# Recognizing a mixed polar and nonpolar surface on a helix-turn-helix protein

A surface that mixes hydrocarbon, charged groups and exposed backbone poses a problem of compensation: a binder displaces water from whatever it covers and must offer suitable partners in return. The target here, a helix-turn-helix DNA binding domain protein from Nyceiraevirus, presents such a surface across helical segments and a short loop. The binder is a helical miniprotein of 94 residues.

Target sequence: MSMCASGVQNAKMHRAHGEKPCELCADAHRRGAQARNIRAGQRSVRVRTELLAWLYLTAPIEVQRRVEAEFGVDVCDALVDVHDRQDIPA

Starting binder sequence: NLISPELRRALLEVAEALAREYRERGPRGALRVLEEFIRWIEENGHEGHEAYAFFRRIRASLKAAIAAGNDARAREIVEYAEERARELSRAPLQ

The predicted pose of the binder on its target:
């Protein structure tokens, strides 16, 4: 992961230097906050539906059945529709 | 949960065809069976039955396994599909 030219990885540090945070620093801050929240006991996270669909479709069958039990088959059917709509080469 | 005699016959035929086509032509043969069955469901108005959504999910999973070159997973998916087709065919008749 490349560092900013200013050597800072914190969006607040960019503002302190009169700079707009670069995309890499903003992303790093957001990911760091997410990791801290998970470690602190956050019970859920947002996942992009196309990623969740891919994870579901490539999971072993017993895992797929667990996901179906957790979310219900209607949600899993919707994930399949999202995947099919992407028209993305494997 | 109830099944029409027509859908019951189709499910039994799909189970046999999945096993035969996978054996003879591999995962792509089984995929053709799934695509044909899904189309048959659509053409004959069986979209309301749980088989429709299930076999669409199976088709998607098999396509992913084929794309990955994962033959062992493709076989597992096809065996599961065959088992489920026979299971669904045992539902009470309408």
């Amino acid at each position: 992961m490349s560092m900013c030219a200013s050597g800072v990885q914190n969006a607040k540090m960019h503002r302190a230097h009169g700079e707009k945070p670069c995309e890499l620093c903003a992303d790093a801050h957001r990911r760091g906050a997410q990791a801290r929240n998970i470690r602190a006991g956050q019970r859920s996270v947002r996942v992009r539906t196309e990623l969740l669909a891919w994870l579901y479709l490539t999971a072993p069958i017993e895992v797929q059945r667990r996901v179906e039990a957790e979310f219900g088959v209607d949600v899993c059917d919707a994930l399949v529709d999202v995947h099919d709509r992407q028209d993305i080469p494997a | 949960n109830l099944i029409s005699p027509e859908l019951r016959r189709a499910l039994l035929e799909v189970a046999e065809a999945l096993a035969r086509e996978y054996r003879e032509r591999g995962p792509r043969g089984a995929l053709r069976v799934l695509e044909e069955f899904i189309r048959w469901i659509e053409e004959n108005g069986h979209e309301g039955h749980e088989a429709y959504a299930f076999f669409r999910r199976i088709r998607a999973s098999l396509k992913a396994a084929i794309a990955a070159g994962n033959d062992a997973r493709a076989r597992e998916i096809v065996e599961y599909a065959e088992e489920r087709a026979r299971e669904l065919s045992r539902a009470p008749l309408q």

All structures and binding outcomes here are predictions drawn from modelled interfaces, not measurements.

## 1. Arg56 to Tyr

In the starting design, Arg56 on the binder's third helix forms salt bridges with target Asp81 and Asp84. Per the model, changing it to Tyr probably impairs recognition of the target. The variant has no reliable bound structure, but a neutral phenol cannot pair with carboxylates as a cation does, which plausibly explains the loss. The starting design is retained.

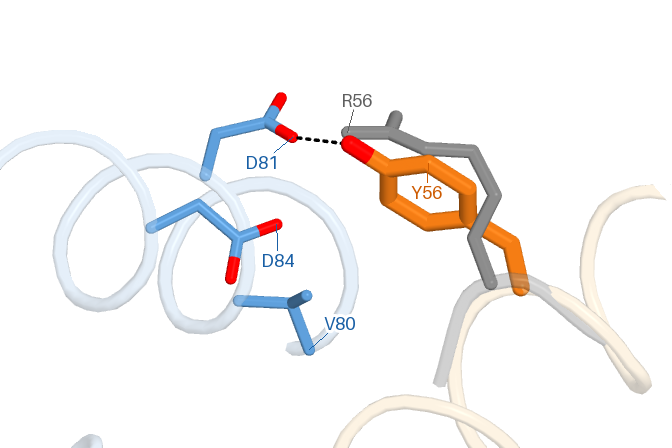
Binder Arg56 to Tyr, with the old side chain in gray, the new one in orange, and target Val80, Asp81 and Asp84 in blue. Each close-up shows one of several predicted models, with close polar atoms joined by dashes; the text counts only contacts that most of the models share.

## 2. Arg57 to Ala

Binder Arg57 lies against target Tyr56, Val73, Cys76 and Val80 and pairs its charge with Glu68 and Asp77. Once Ala takes its place, the binder is predicted to hold the target more loosely than the starting design does. The model cannot place this variant with confidence. A methyl group presumably lacks both the reach and the charge for these contacts, and Arg57 stays.

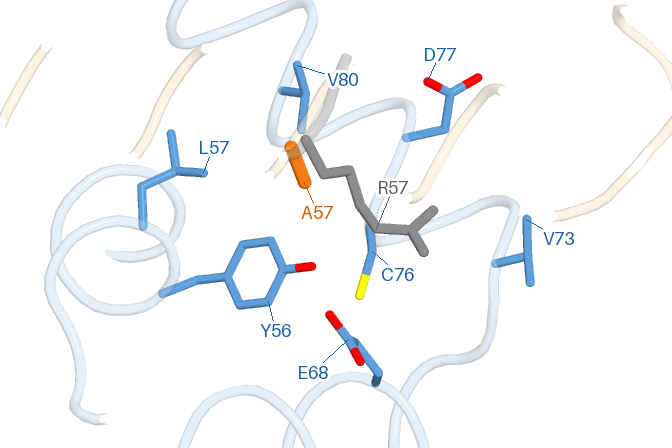
Binder Arg57 to Ala, among target Tyr56, Glu68, Val73, Cys76, Asp77 and Val80.

## 3. Arg73 to Gly and Tyr80 to Arg

This design changes the binder's fourth helix, where Arg73 hydrogen-bonds to the backbone of target Leu57 and Ala59 and touches Thr58, while Tyr80 rests on target Ile61. With Gly73 and Arg80 together, the result is a looser predicted binder than the starting design, and both mutations are dropped. No dependable complex emerges. Glycine may weaken the helix, and arginine may cover Ile61 poorly, but their effects cannot be separated.

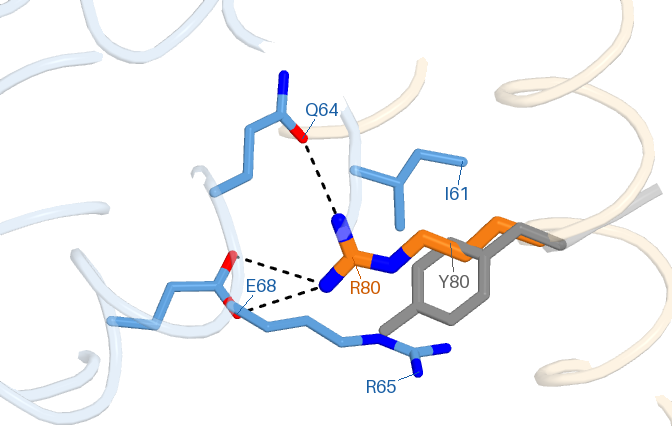
Binder Tyr80 to Arg, near target Ile61, Gln64, Arg65 and Glu68.

## 4. Arg73 to Gln

Binder Arg73, which reaches the target backbone at Leu57 and Ala59, now changes alone to Gln. According to the model, this probably enhances recognition. Gln73 keeps the hydrogen bond to Ala59 but gives up Leu57 and Thr58, and binder Ser61 gains a hydrogen bond to the Leu57 backbone. The shorter side chain may leave room for the serine to engage. This becomes the best design so far.

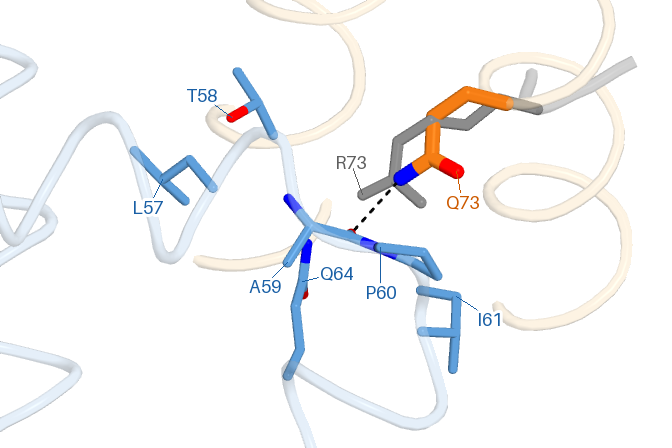
Binder Arg73 to Gln, beside target Leu57, Thr58, Ala59 and Pro60.

## 5. Glu76 to Gln

Glu76, on the binder's fourth helix, only grazes target Ile61 in the best design so far. Once it becomes Gln, the binder is expected to bind about as before. The amide makes the same marginal contact, suggesting that the negative charge matters little in this setting. Glu76 is kept.

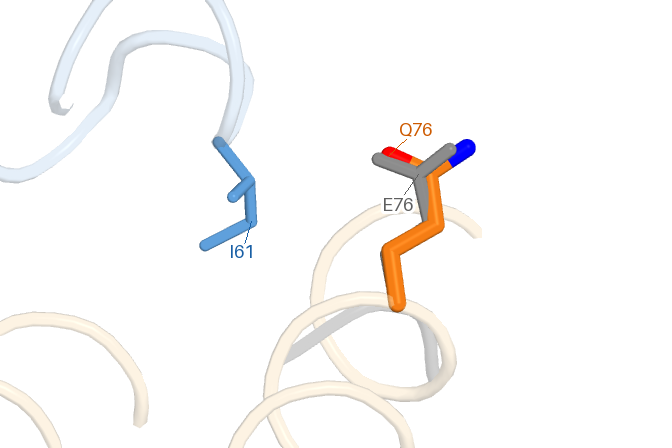
Binder Glu76 to Gln, next to target Ile61.

## 6. Tyr80 to Glu

The mutation under evaluation is binder Tyr80 to Glu, at a position whose ring now lies against target Ile61 and Arg65. The result is a far looser predicted binder than the best design so far, with no trustworthy bound arrangement. Although Glu could in principle pair with Arg65, the site seems to prefer a broad ring to a charged group. Tyr80 stays.

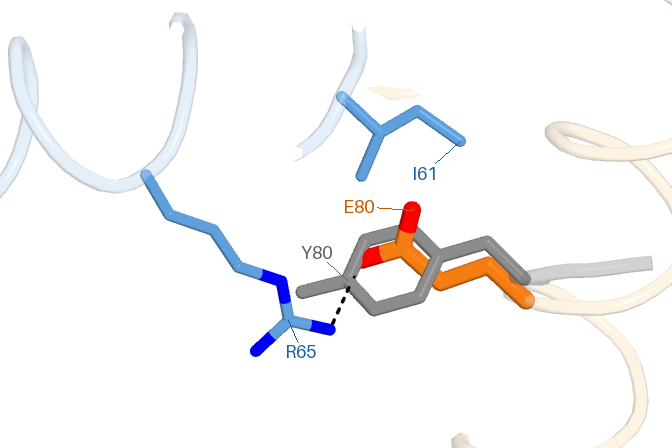
Binder Tyr80 to Glu, with target Ile61 and Arg65.

## 7. Ala60 to His

Ala60, on the binder's third helix, sets its methyl group against target Leu57 and Val80. Per the model, mutation to His probably impairs recognition severely. The new contacts cannot be assigned, but an imidazole is likely too bulky for a spot where the helices approach closely. Ala60 is retained.

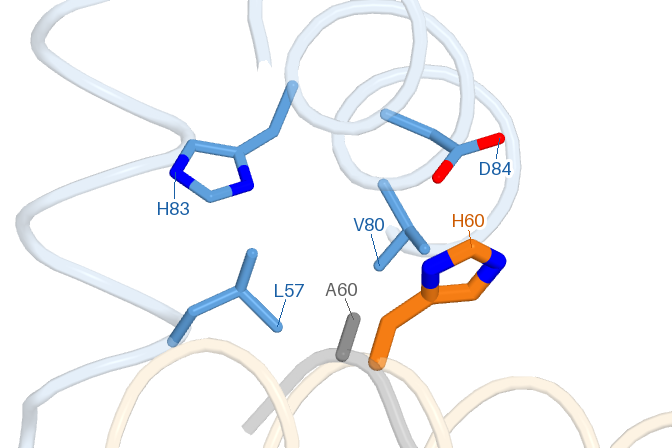
Binder Ala60 to His, facing target Leu57, Val80, His83 and Asp84.

## 8. Arg28 to Tyr

Arg28 sits on the binder's second helix and has no lasting contact with the target. With Tyr in its place, predicted binding is essentially unchanged. Tyrosine finds no consistent partner either, as expected of a position outside the interface. The mutation is not carried forward.

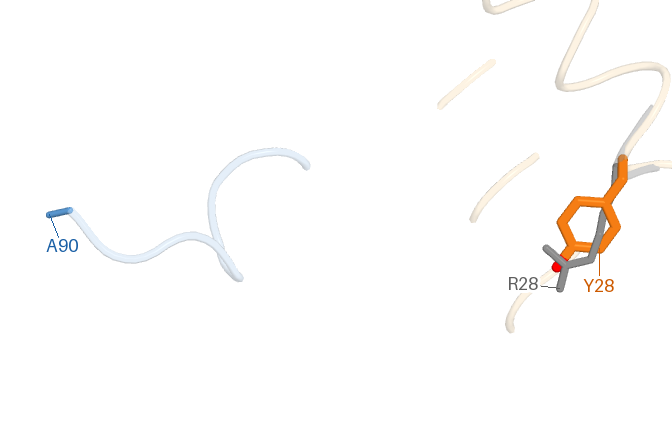
Binder Arg28 to Tyr, shown with target Ala90.

## 9. Ile77 to Leu

Here Ile77, which touches target Ile61 from the binder's fourth helix, becomes Leu. The resulting binder is computed to be about as tight as the best design so far. Leucine meets the same target residue, so either isomer apparently supplies adequate hydrocarbon surface. Ile77 remains.

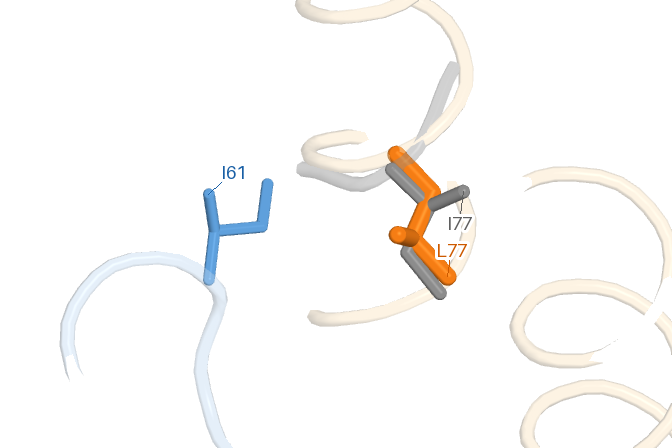
Binder Ile77 to Leu, against target Ile61.

## 10. Arg57 to Leu

In the best design so far, binder Arg57 forms salt bridges with target Glu68 and Asp77 and leans on Val73 and Val80. The model indicates that Leu probably impairs recognition greatly, and it yields no credible complex. Leucine could suit the valines but offers nothing to the carboxylates, so hydrophobicity alone appears insufficient. The mutation is set aside.

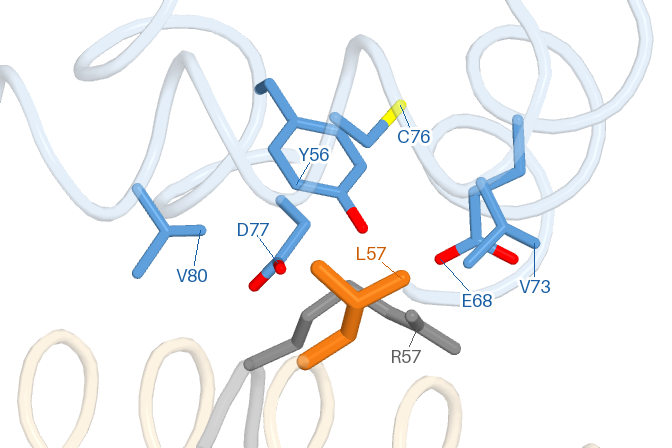
Binder Arg57 to Leu, amid target Glu68, Val73, Asp77 and Val80.

## 11. Arg57 to Glu

The same binder arginine, partner to target Glu68 and Asp77, now becomes Glu. Once the charge is reversed, the binder is predicted to bind far more loosely. Its placement is uncertain, but in the original arrangement a carboxylate would face acidic neighbours and probably be repelled. Arg57 is again kept.

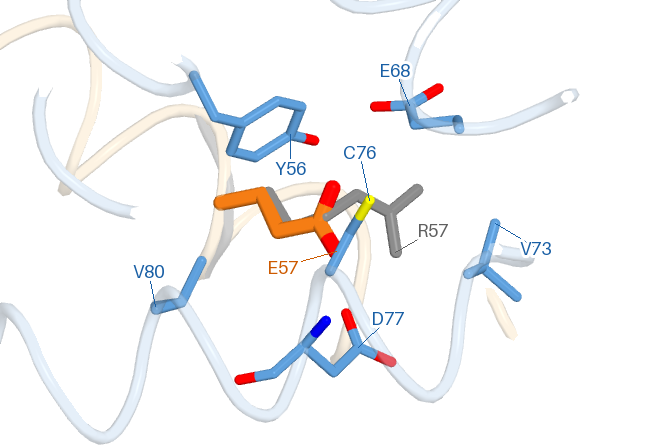
Binder Arg57 to Glu, laid onto the earlier design's pose, with target Glu68, Val73, Asp77 and Val80.

## 12. Ala53 to Gly

The next mutation is Ala53 to Gly, at a point on the binder's third helix that just brushes target Asp77. The result is a tighter predicted binder than the best design so far. Gly53 has equally little contact with Asp77, but binder Arg57, one turn away, gains contact with target Cys76. Removing the methyl group may let the arginine settle more closely, despite glycine's usual cost to a helix. Gly53 is carried forward alongside Gln73.

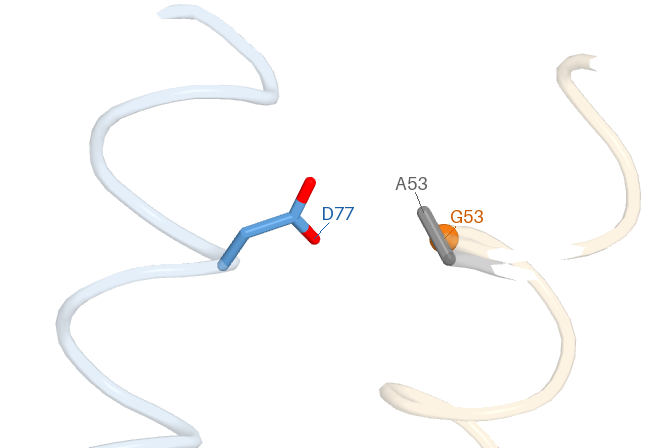
Binder Ala53 to Gly, close to target Asp77.

## 13. Ala64 to Leu and Gln73 to Phe

Ala64, on the binder's third helix, scarcely reaches target Leu57 and Thr58, while binder Gln73 hydrogen-bonds to the backbone of target Ala59. Per the model, introducing Leu64 and Phe73 together probably enhances recognition.

Leu64 nestles against target Trp54, Leu57, Thr58 and His83, and Phe73 trades the hydrogen bond for contact across Thr58, Ala59 and Pro60. Elsewhere, binder Glu76 gains a hydrogen bond to the backbone of target Ile61, and binder Ala60 loses touch with target Val80. Greater burial of nonpolar surface is the likely benefit, though this comparison cannot apportion it. The double mutant becomes the best design so far.

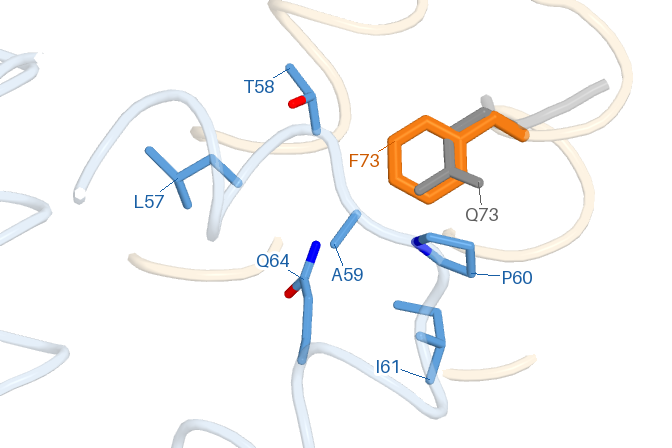
Binder Gln73 to Phe, alongside target Thr58, Ala59, Pro60 and Ile61.

## 14. Ala60 to Leu

Binder Ala60 now touches only target Leu57. Once Leu replaces it, the binder is expected to hold the target more loosely, even though the new side chain reaches Leu57, Val80 and Asp84 and binder Arg57 gains a hydrogen bond to target Tyr56. These added contacts do not explain the loss. Taken with the His result, it suggests that bulk is poorly accommodated, and Ala60 stays.

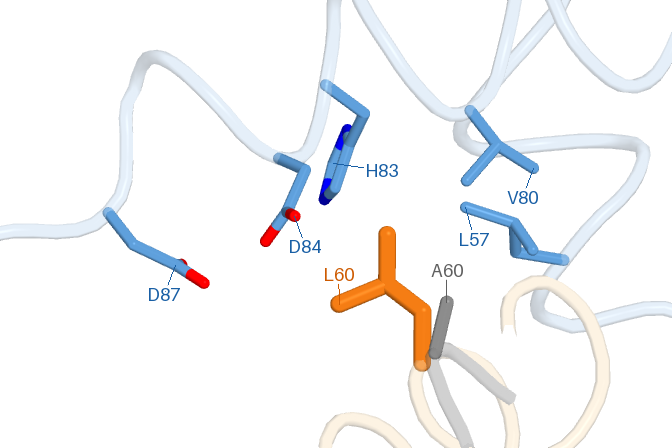
Binder Ala60 to Leu, opposite target Leu57, Val80, His83 and Asp84.

## 15. Arg57 to Leu and Ser61 to Leu

This design puts Leu at both Arg57 and Ser61 of the binder. The arginine pairs with target Glu68 and Asp77 amid nonpolar neighbours, and the serine hydrogen-bonds to target Gln64 and the Leu57 backbone. The result is a far looser predicted binder than the best design so far, without a well-defined complex. Arg57 to Leu was already very damaging alone, so the serine's share is unknown. Neither mutation is kept.

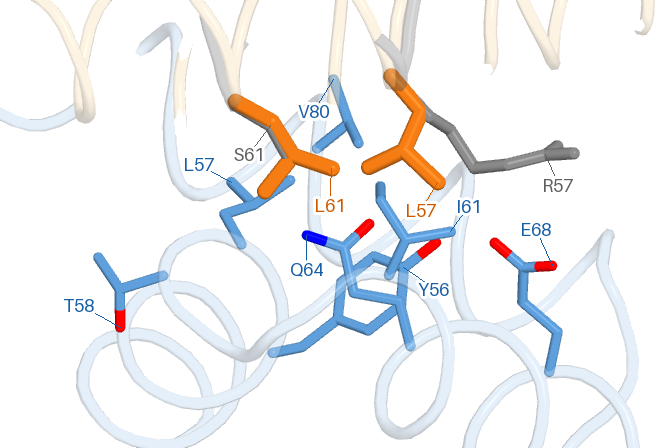
Binder Arg57 to Leu and Ser61 to Leu, laid onto the earlier design's pose, with target Tyr56, Leu57, Gln64 and Glu68.

## 16. Phe73 to Ile

Binder Phe73 covers target Thr58 and the loop residues Ala59 and Pro60. According to the model, mutation to Ile probably impairs recognition. Ile73 makes no sustained contact, and the hydrogen bond from binder Glu76 to the backbone of target Ile61 disappears. A shorter, branched side chain seems unable to span the distance to the loop, however nonpolar it is. Phe73 is retained.

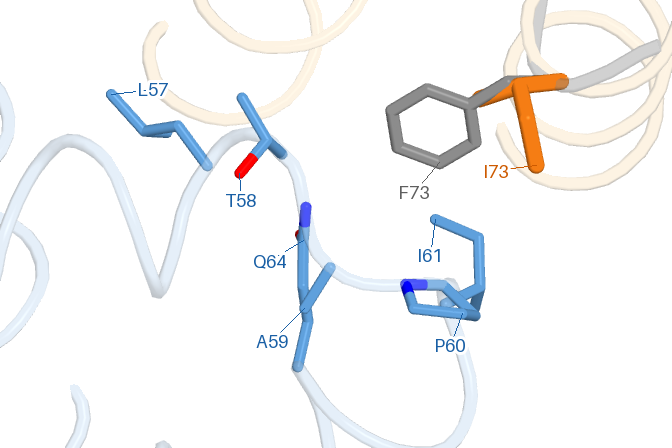
Binder Phe73 to Ile, near target Thr58, Ala59, Pro60 and Ile61.

## 17. Phe73 to Tyr and Glu76 to Arg

Binder Phe73 rests on the target loop, and binder Glu76 both touches target Ile61 and hydrogen-bonds to its backbone. Once they become Tyr and Arg respectively, predicted binding is looser.

Tyr73 still meets target Pro60 and forms hydrogen bonds to Gln64 and the Ala59 backbone, but no longer covers Thr58. Arg76 finds no stable partner, and binder Tyr80 loses contact with target Arg65. Arginine's inability to accept a backbone hydrogen bond may contribute, although either mutation could be responsible. Both are dropped.

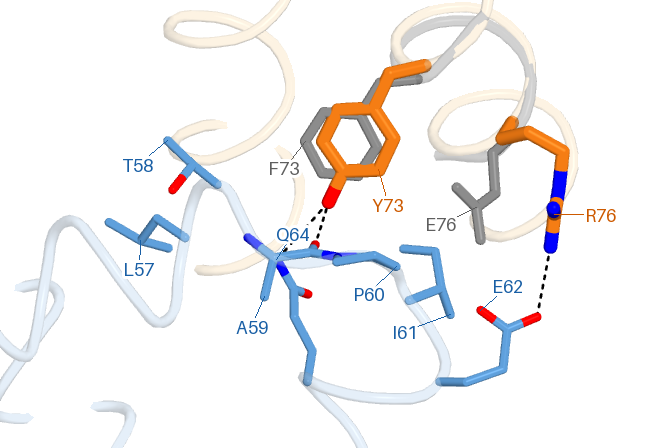
Binder Phe73 to Tyr and Glu76 to Arg, with target Ala59, Pro60, Ile61 and Gln64.

## What the target wants from a binder

The best design overall is design 13, which differs from the start by Ala53 to Gly, Ala64 to Leu and Arg73 to Phe. It is predicted to bind far better than the start, and its interface is modelled with confidence.

Final binder sequence: NLISPELRRALLEVAEALAREYRERGPRGALRVLEEFIRWIEENGHEGHEAYGFFRRIRASLKLAIAAGNDAFAREIVEYAEERARELSRAPLQ

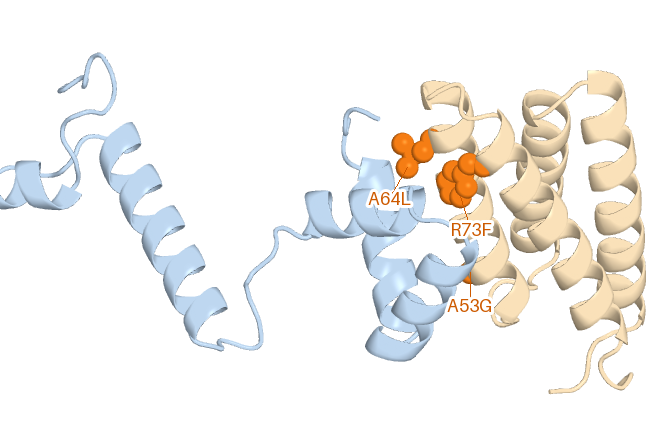
The whole final complex, with the target in pale blue, the binder in pale orange and the side chains that differ from the start as orange spheres.

On the binder's third helix, the predictions favor long, positively charged side chains facing the target's acids: Arg56 for Asp81 and Asp84, and especially Arg57 for Glu68, Asp77 and the nonpolar surface beside them. They favor small residues nearby, Gly at 53 and Ala at 60. Ser61 supplies hydrogen bonds and Leu64 covers the patch around target Trp54, though neither is tested alone.

On the fourth helix, the predictions favor aromatic rings, with Phe73 over the target loop and Tyr80 against target Ile61 and Arg65. Glu76 adds a hydrogen bond to the target backbone. Gln at 76 and Leu at 77 appear tolerated in the earlier setting where they are tried.

The changes to avoid, by these predictions, are replacing Arg56 or Arg57 with a neutral or acidic residue, enlarging Ala60, exchanging the ring at 73 for a short branched chain, and putting a carboxylate in place of Tyr80.